The starting design is a 122-residue nanobody with no reliably predicted placement on its target, the Cgi121 subunit of the Schizosaccharomyces pombe EKC/KEOPS complex. All structures and effects described here are computed by a predictive model, and real binding may differ.

Target sequence: MILPLFPETQVHVFVYENVSNCAAIHEQLISQNPIYDYAFLDAATILYKKQVYSAIIRALEDRRDEQMKTKTIHSEVILSLSPKTEISSAFRQFSMTKKSKNIVVVKIDSKLTEEEEFERLDKLVEGNRVEFSDEELQKLIDFKVLKKNYKLDPSTLENPLASILSSIALRGYS

Starting nanobody: QVQLVESGGGLVQAGGSLRLSCAASGRTFSDYTMAWFRRAPGKEREFVAAITWSGDSTFYTDSVKGRFTISRDHAKNTVSLQMNSLRPEDTAVYYCAAESYDFGTPLEYDYWGQGTRVTVSA

Co-folded model of the target and the binder:
């Protein structure tokens, strides 16, 4: 997929449910294995497609403007999901853990078609691919986690998308 | 400021043992994943072993499993690598590294030591 503001940047997003090997993936991330150069998110923290796209756009804007706080674009996406600027907090809140069951996987700067990228990723992830859609994401979200991560209260629960997107867009300006 | 300092390198014959130590100063690394990497002559730096800040998980590259043991001492703010049954292909400069976040991408280790040389003679 190509974002209008970043026409030279191909992005792919995949969703897997019932992943059995998150601990093995975690080992490969710790070892800096370049084959695993993706952003691996815990799907329990993602409710909307726009949440992921807004974090991707924020990360790409910060890269363009030489304002990245992390060393890679994929880690910058993880940071960009957070309403706060602390890197370790963002990773603890949004990254896949060895205990995760469902994941969202982001590839930025792909040189492959979506199908080709899926074929590579599917060799790494032992789980069931589902559509990247609000319908599928809503089945995988943990609303208690979402409320905690974005500090949603009763007044924002009726329209949490706007509050979440504002938190992503306004990080560092508050 | 924050520093990681390796020690314990040296020359050893194949089949021998060495224990590397990494002392951290400037802050406590109890909340960090600690790792050892190595760089052999003419090769890229490669992962050797890691121990997570939770203390429950250790990881090893396949070529060292069963021979190397990573451990940490939170009270002394150190991480160690016990290297047994050393082989000539283990010859490298060994680097200690620390990272405050555990996962989500191939890790970005924020802190690196200067390295300690290990030479394994045939």
């Amino acid at each position: 997929m190509i974002l209008p503001l970043f026409p030279e940047t191909q992005v792919h997003v995949f969703v897997y449910e019932n992943v059995s090997n998150c601990a093995a993936i975690h080992e490969q991330l710790i070892s800096q294995n370049p084959i695993y150069d993706y952003a691996f998110l815990d799907a329990a923290t993602i409710l909307y497609k726009k949440q992921v796209y807004s974090a991707i756009i924020r990360a790409l804007e910060d890269r363009r403007d030489e304002q990245m706080k992390t060393k890679t674009i994929h880690s910058e996406v993880i940071l960009s999901l957070s309403p706060k600027t602390e890197i370790s907090s963002a990773f603890r809140q949004f990254s896949m853990t060895k205990k995760s069951k469902n994941i969202v996987v982001v590839k930025i700067d792909s040189k492959l078609t979506e199908e080709e990228e899926f074929e590579r990723l599917d060799k790494l992830v032992e789980g069931n691919r589902v559509e990247f859609s609000d319908e599928e994401l809503q089945k995988l979200i943990d609303f208690k986690v979402l409320k905690k991560n974005y500090k949603l209260d009763p007044s924002t629960l009726e329209n949490p998308l706007a509050s979440i997107l504002s938190s992503i867009a306004l990080r560092g300006y508050s | 400021q924050v520093q990681l300092v390796e020690s314990g390198g040296g020359l050893v014959q194949a089949g021998g043992s060495l224990r590397l130590s990494c002392a951290a100063s400037g802050r406590t690394f109890s909340d960090y994943t600690m790792a050892w990497f190595r760089r052999a002559p003419g090769k890229e730096r490669e992962f050797v072993a890691a121990i997570t800040w939770s203390g429950d998980s250790t990881f090893y590259t396949d070529s060292v499993k069963g021979r190397f043991t990573i451990s940490r001492d939170h009270a002394k703010n150190t991480v160690s690598l016990q290297m047994n049954s050393l082989r000539p292909e283990d010859t490298a400069v060994y680097y200690c590294a620390a990272e405050s976040y555990d996962f989500g991408t191939p890790l970005e280790y924020d802190y690196w030591g200067q390295g300690t040389r290990v030479t394994v003679s045939a």

Numbering is sequential along each chain and follows no antibody scheme. Substitutions are always in the binder, and each mutant is built on and compared with the best design so far, called the reference.

## Mutant 1

The substitutions p.Trp53Thr in CDR2 and p.Leu107Ser in CDR3 alter residues with no assignable contacts. The pair is computed to be favorable and becomes the reference. Ser107 packs against target Ile30 and hydrogen-bonds through its backbone to Gln32 and the Leu29 backbone, while Thr53 finds no stable partner. This suggests that CDR3 anchors the binder, although neither substitution can be credited alone.

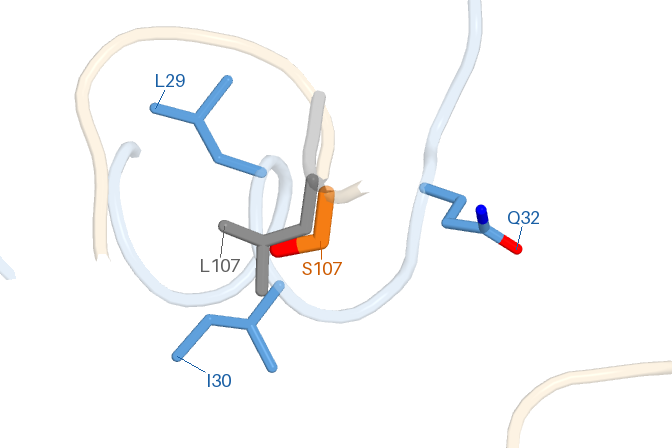
Binder p.Leu107Ser beside target Leu29, Ile30 and Gln32, with the old side chain gray, the new one orange and target residues blue. These views use one predicted model apiece and draw its polar contacts as dashes; some don't hold up in repeat predictions, and the text doesn't count them.

## Mutant 2

In CDR2, p.Thr53Trp replaces a residue without steady contacts, and p.Phe59Trp enlarges a ring lying against helical target residues His26, Glu27 and Ile30. The result is computed to be unfavorable, and the reference stands. The binder's placement becomes uncertain, possibly because an indole at 59 fits the helix poorly.

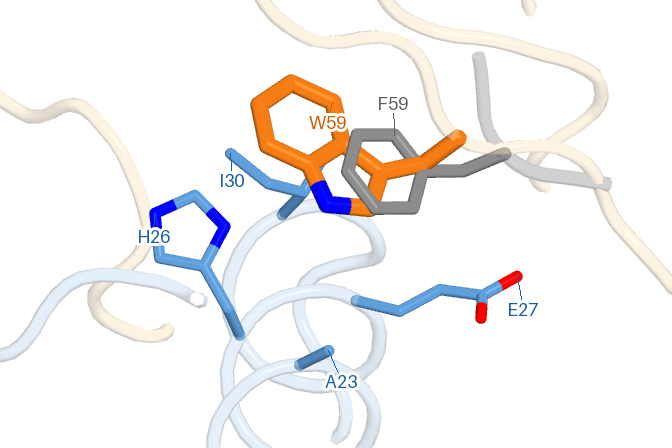
Binder p.Phe59Trp with target Ala23, His26, Glu27 and Ile30.

## Mutant 3

This mutant combines p.Ala50Arg, at a CDR2 residue grazing target Ile30, with p.Pro106Tyr, at a CDR3 residue resting on target Leu29, Tyr36 and Asp37. Computed to be unfavorable, it is set aside. No dependable arrangement emerges; either larger side chain might crowd the interface.

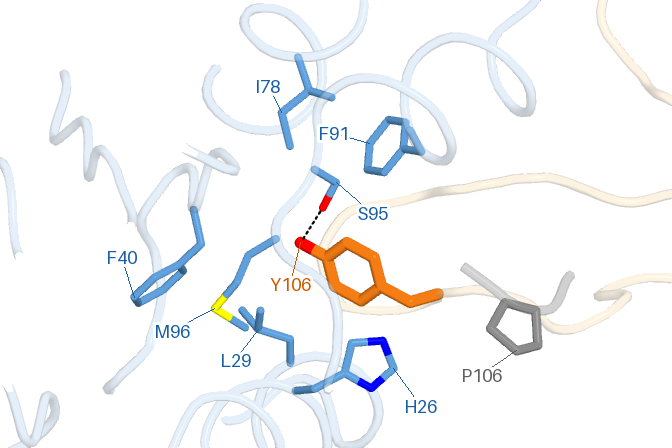
Binder p.Pro106Tyr, with the old binder overlaid on the new pose, near target Leu29, Phe40 and Phe91.

## Mutant 4

Here p.Thr53Trp accompanies p.Ser100Thr in CDR3. Thr53 has no steady partner, and Ser100 only brushes target Ser88. The combination is computed to be slightly favorable and is carried forward. Trp53 lies against target Arg92, while Thr100 remains peripheral. Aromatic rings pair well with arginine, which may explain the small gain.

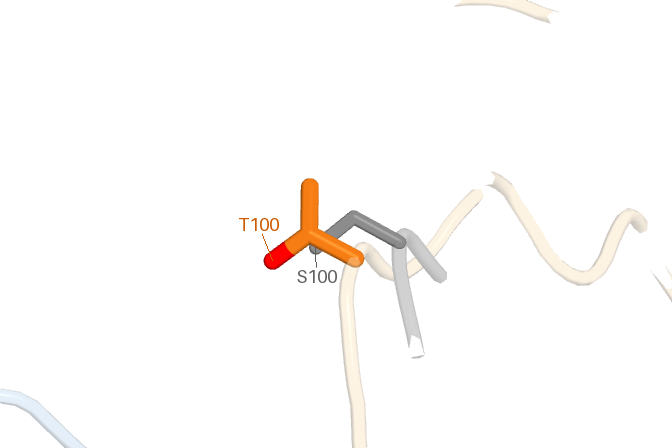
Binder p.Ser100Thr, with no target residue close enough to draw.

## Mutant 5

CDR3 receives p.Thr100Ser, p.Phe103Met and p.Pro106Phe. On the target, Thr100 grazes Ser88, Phe103 contacts His26 and Ser95, and Pro106 covers Leu29, Tyr36 and Asp37. The effect is computed to be neutral, leaving the reference unchanged. Met103 adds target Thr97, and Phe106 adds the target loop from Gln32 to Pro34. Loss of the salt bridge between binder Lys65 and target Glu27 may offset the wider packing.

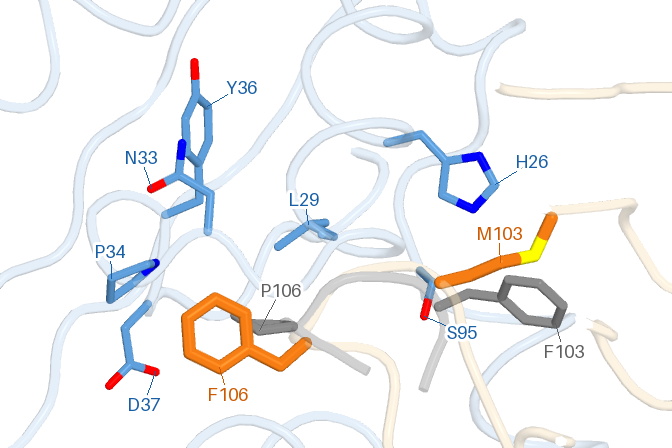
Binder p.Pro106Phe and p.Phe103Met with target His26, Leu29, Pro34, Tyr36 and Ser95.

## Mutant 6

Alongside the peripheral p.Thr100Ser, p.Ser107Gly removes the side chain from a residue engaging target Leu29, Ile30 and Gln32. This is computed to be strongly unfavorable and is not kept. The binder no longer settles reliably. Since mutant 5 tolerates Ser100, glycine is the likelier cause, perhaps by loosening a backbone that must hold its hydrogen bonds in register.

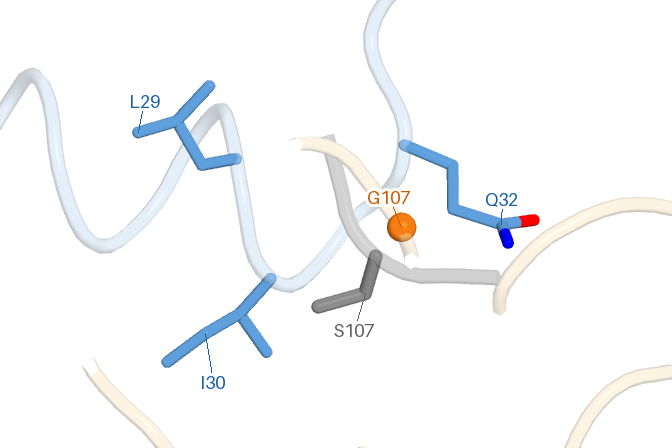
Binder p.Ser107Gly with target Leu29, Ile30 and Gln32.

## Mutant 7

The substitutions p.Phe103Met and p.Ser107Val change side chains lying against target His26 and Ile30, respectively. They are computed to be neutral, so the reference stays. Met103 also reaches target Thr97, and Val107 keeps both backbone hydrogen bonds, while gains and losses elsewhere may balance. Position 107 apparently needs no hydroxyl.

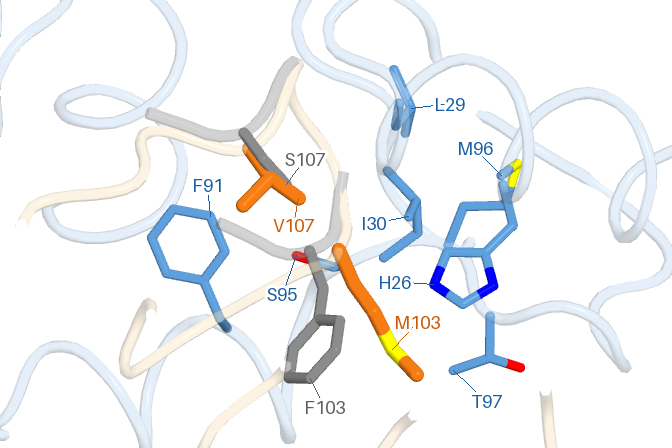
Binder p.Phe103Met and p.Ser107Val with target His26, Leu29, Ile30 and Thr97.

## Mutant 8

Here p.Thr100Ser joins p.Thr105Ser, which trims a CDR3 residue nestled against target Ala39, His74 and Ser75. The mutant is computed to be strongly unfavorable and is dropped. Its position on the target is unresolved, suggesting that the Thr105 methyl group supplies important packing or steadies the loop.

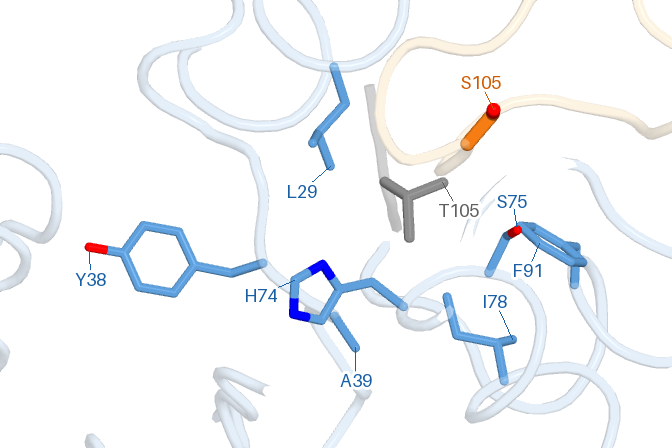
Binder p.Thr105Ser with target Ala39, His74, Ser75 and Ile78.

## Mutant 9

Again paired with p.Thr100Ser, p.Gly104Ser adds a side chain where the CDR3 backbone hydrogen-bonds to that of target strand residue Phe40. The outcome is computed to be strongly unfavorable, and the reference is retained. No reliable complex is predicted. Such close backbone pairing probably depends on glycine's small size or the unusual angles it allows.

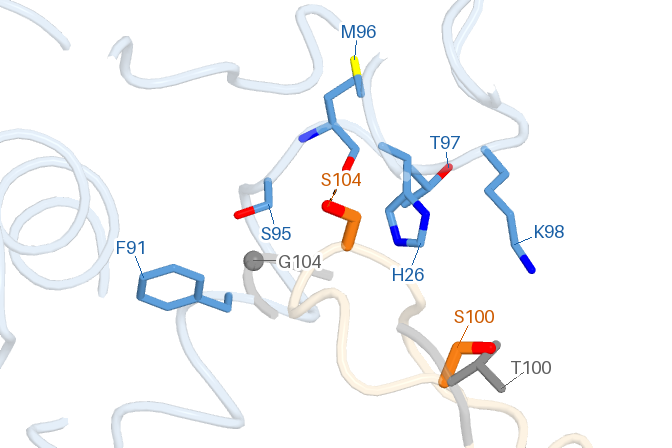
Binder p.Gly104Ser and p.Thr100Ser, with the old binder overlaid on the new pose, near target His26, Phe91 and Ser95.

## Mutant 10

In this mutant, p.Thr100Ser comes with p.Gly55Asp, at a CDR2 position lacking stable contacts. Together they are computed to be favorable and define the new reference. Asp55 forms a salt bridge with target loop residue Lys98, while Ser100 stays marginal. Binder Glu108 gains a hydrogen bond to target Ser75, although binder Lys65 loses its bridge. The new charge pair is the most plausible source of the gain.

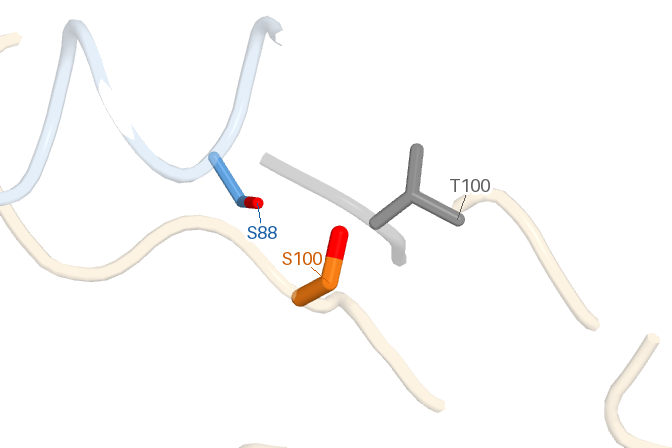
Binder p.Thr100Ser with target Ser88.

## Mutant 11

The substitutions are p.Ser30Glu in CDR1 and p.Glu99Ala, p.Asp102Glu, p.Ser107Thr and p.Glu108Gln in CDR3. The first two sites lack steady contacts. On the target, Asp102 brushes His26, Ser107 engages Leu29, Ile30 and Gln32, and Glu108 contacts Lys71, Thr72 and Ser75. The set is computed to be favorable and is adopted. Thr107 keeps its hydrogen bonds but loses target Ile30, which Glu102 now grazes, and Gln108 retains only target Lys71. Glu30 and Ala99 remain unengaged, so the contacts do not explain the improvement.

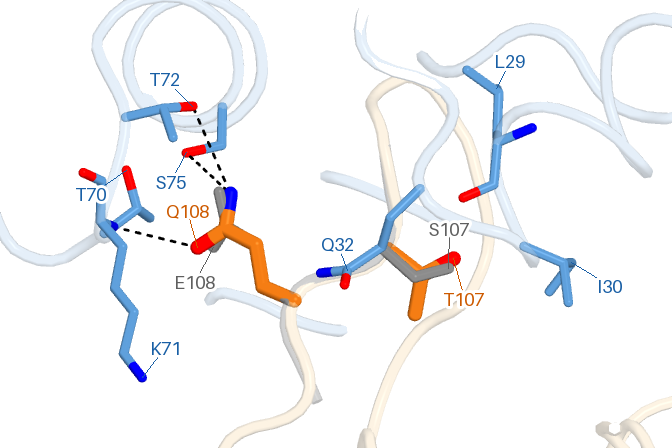
Binder p.Glu108Gln and p.Ser107Thr with target Leu29, Gln32, Lys71, Thr72 and Ser75.

## Mutant 12

Two unengaged sites receive p.Arg27Phe in CDR1 and p.Ser54Glu in CDR2, while p.Glu102Asp shortens a residue skimming target His26 and Ile30. The mutant is computed to be strongly unfavorable and is discarded. Asp102 hydrogen-bonds to target His26 and Glu54 lightly meets target Thr97 to Lys99, but the binder shifts, and its Phe47, Tyr101 and Phe103 each lose a packing partner. The shift may underlie the penalty, though no single substitution can be blamed.

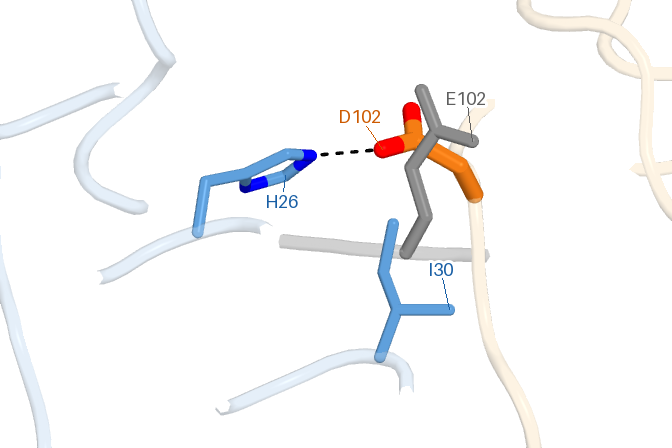
Binder p.Glu102Asp with target His26 and Ile30.

## Mutant 13

On its own, p.Phe103Trp enlarges the ring touching target His26 and Thr97. It is computed to be neutral and is not retained. Trp103 keeps target His26 and trades Thr97 for Arg92, suggesting a site with room for different bulky side chains.

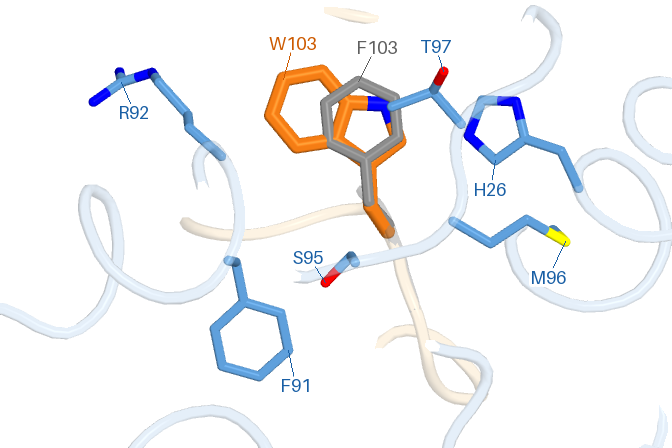
Binder p.Phe103Trp with target His26, Arg92 and Thr97.

## Mutant 14

The adjacent substitutions p.Pro106Phe and p.Thr107Leu affect residues that together contact target Leu29, Gln32, Tyr36 and Asp37. Their effect is computed to be negligible, and the reference holds. Phe106 spreads over target Gln32 to Pro34, and Leu107 meets target Ile30 while keeping its backbone bonds. Extra hydrophobic surface here seems to bring little.

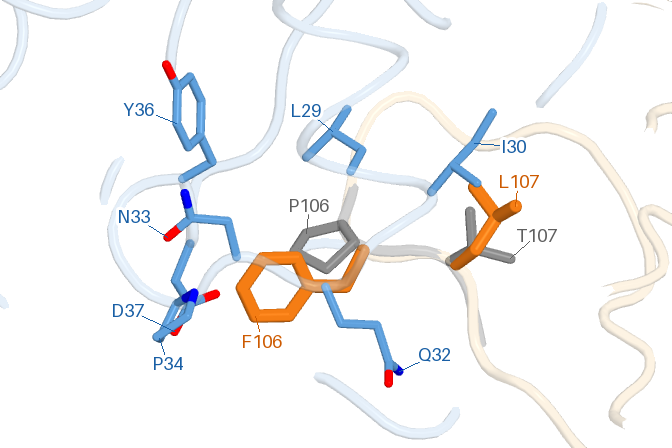
Binder p.Pro106Phe and p.Thr107Leu with target Leu29, Ile30, Gln32, Pro34 and Tyr36.

## Mutant 15

Here p.Ser57Asp alters a CDR2 residue hydrogen-bonded to target Lys98, p.Phe103Met one against target His26 and Thr97, and p.Gln108Glu one against target Lys71. Computed to be neutral, the trio is not carried forward. Asp57 makes a salt bridge with Lys98, Met103 keeps the same partners, and Glu108 adds hydrogen bonds. With binder Asp55 already paired to that lysine, a second acid may be redundant.

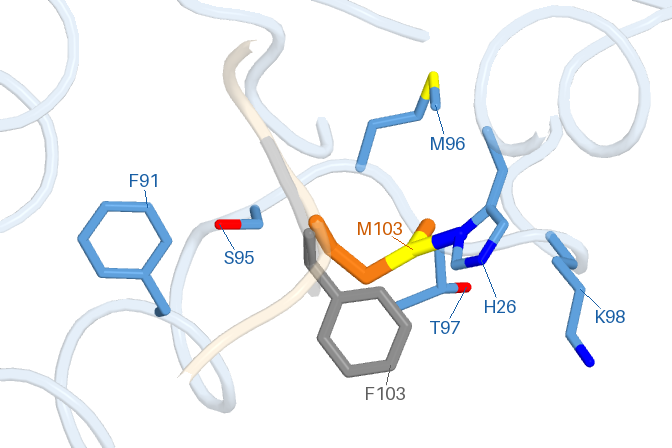
Binder p.Phe103Met with target His26, Ser95 and Thr97.

## Mutant 16

The reversions p.Glu102Asp and p.Gln108Glu change residues that, respectively, graze target His26 and Ile30 and rest on target Lys71. They are computed to be favorable, giving a new reference. Asp102 packs against target Ile30 and bonds through its backbone to His26. Glu108 hydrogen-bonds to target Ser75 and the Lys71 backbone. A closer fit at 102 and a charged acceptor at 108 may both contribute.

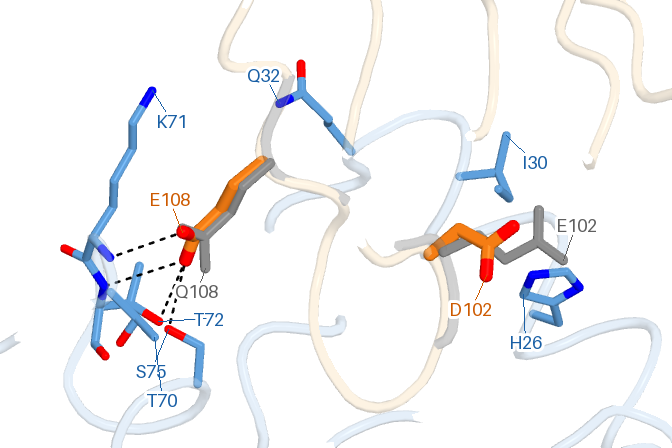
Binder p.Gln108Glu and p.Glu102Asp with target His26, Ile30, Lys71 and Ser75.

## Mutant 17

With p.Phe59Asn, the ring against target His26, Glu27 and Ile30 is removed, while p.Thr105Phe introduces one beside target Ala39, His74 and Ser75. The exchange is computed to be unfavorable, and the reference remains. Asn59 keeps only target Glu27, Phe105 meets target Ser75, Ile78 and Phe91, and binder Lys65 loses its salt bridge. Reduced coverage of the target helix bearing Ile30 is a likely cost, though bulk at 105 may also matter.

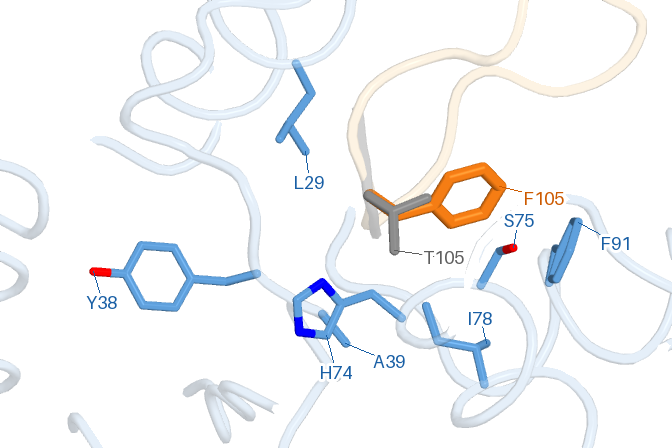
Binder p.Thr105Phe with target Ala39, His74, Ser75, Ile78 and Phe91.

## Mutant 18

This mutant pairs p.Phe103Met, beside target His26 and Thr97, with p.Thr107Val, at a residue hydrogen-bonded to target Leu29 and Gln32. It is computed to be neutral and does not replace the reference. Met103 moves to target Phe91 and Ser95. Val107 keeps the backbone bonds and packs against target Leu29 and Ile30, perhaps compensating for the lost hydroxyl bond.

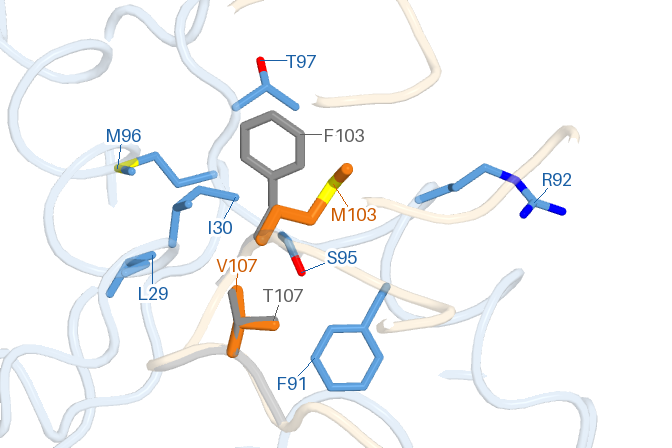
Binder p.Phe103Met and p.Thr107Val with target Leu29, Ile30, Phe91 and Ser95.

## Mutant 19

The same p.Phe103Met and p.Thr107Val now accompany p.Trp53Tyr, at a residue with no steady contact in the reference. The combination is computed to be favorable and is kept. Tyr53 both packs against and hydrogen-bonds to target Arg92, Met103 rests on target Ser95, and Val107 sits as in mutant 18. That mutant differs only at 53, which ties the gain to tyrosine, probably because it offers arginine both a ring and a hydroxyl.

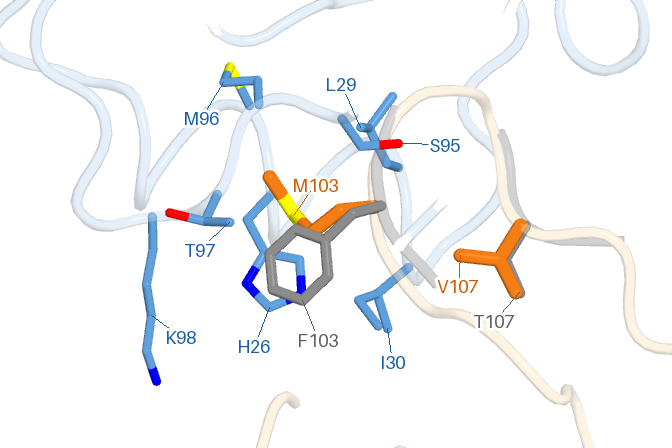
Binder p.Phe103Met and p.Thr107Val with target Leu29, Ile30 and Ser95.

## The resulting design

Mutant 19 is the best overall, computed to be far more favorable than the start and with a confidently predicted interface. Its net substitutions are p.Ser30Glu, p.Trp53Tyr, p.Gly55Asp, p.Glu99Ala, p.Phe103Met and p.Leu107Val.

Final nanobody: QVQLVESGGGLVQAGGSLRLSCAASGRTFEDYTMAWFRRAPGKEREFVAAITYSDDSTFYTDSVKGRFTISRDHAKNTVSLQMNSLRPEDTAVYYCAAASYDMGTPVEYDYWGQGTRVTVSA

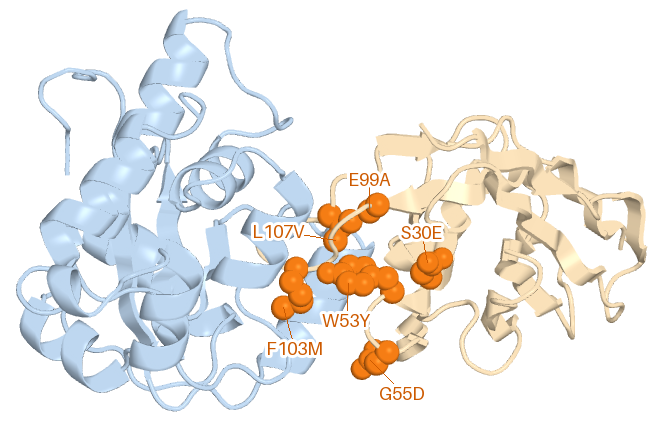
The whole final complex, with the target pale blue, the binder pale orange and side chains that differ from the start as orange spheres.

The predictions favor a binder whose CDR3 pairs backbone to backbone with the target, through Gly104 to target Phe40 and position 107 to target Leu29. Glycine is preferred at 104 and threonine at 105, whereas 107 accepts serine, threonine, valine or, in one combination, leucine. Binder Asp102 against target His26 and Ile30 and binder Glu108 toward target Lys71 and Ser75 are favored together. Position 103 takes phenylalanine, methionine or tryptophan, and 106 proline or phenylalanine.

In CDR2, the predictions favor tyrosine at 53 for target Arg92, an acid at 55 for target Lys98, and phenylalanine at 59 over the target helix bearing Ile30. They disfavor serine at 104 or 105 and glycine at 107. Less certainly, because the paired substitutions are not separated, they also argue against replacing Phe59 and against arginine at 50, phenylalanine at 105 or tyrosine at 106.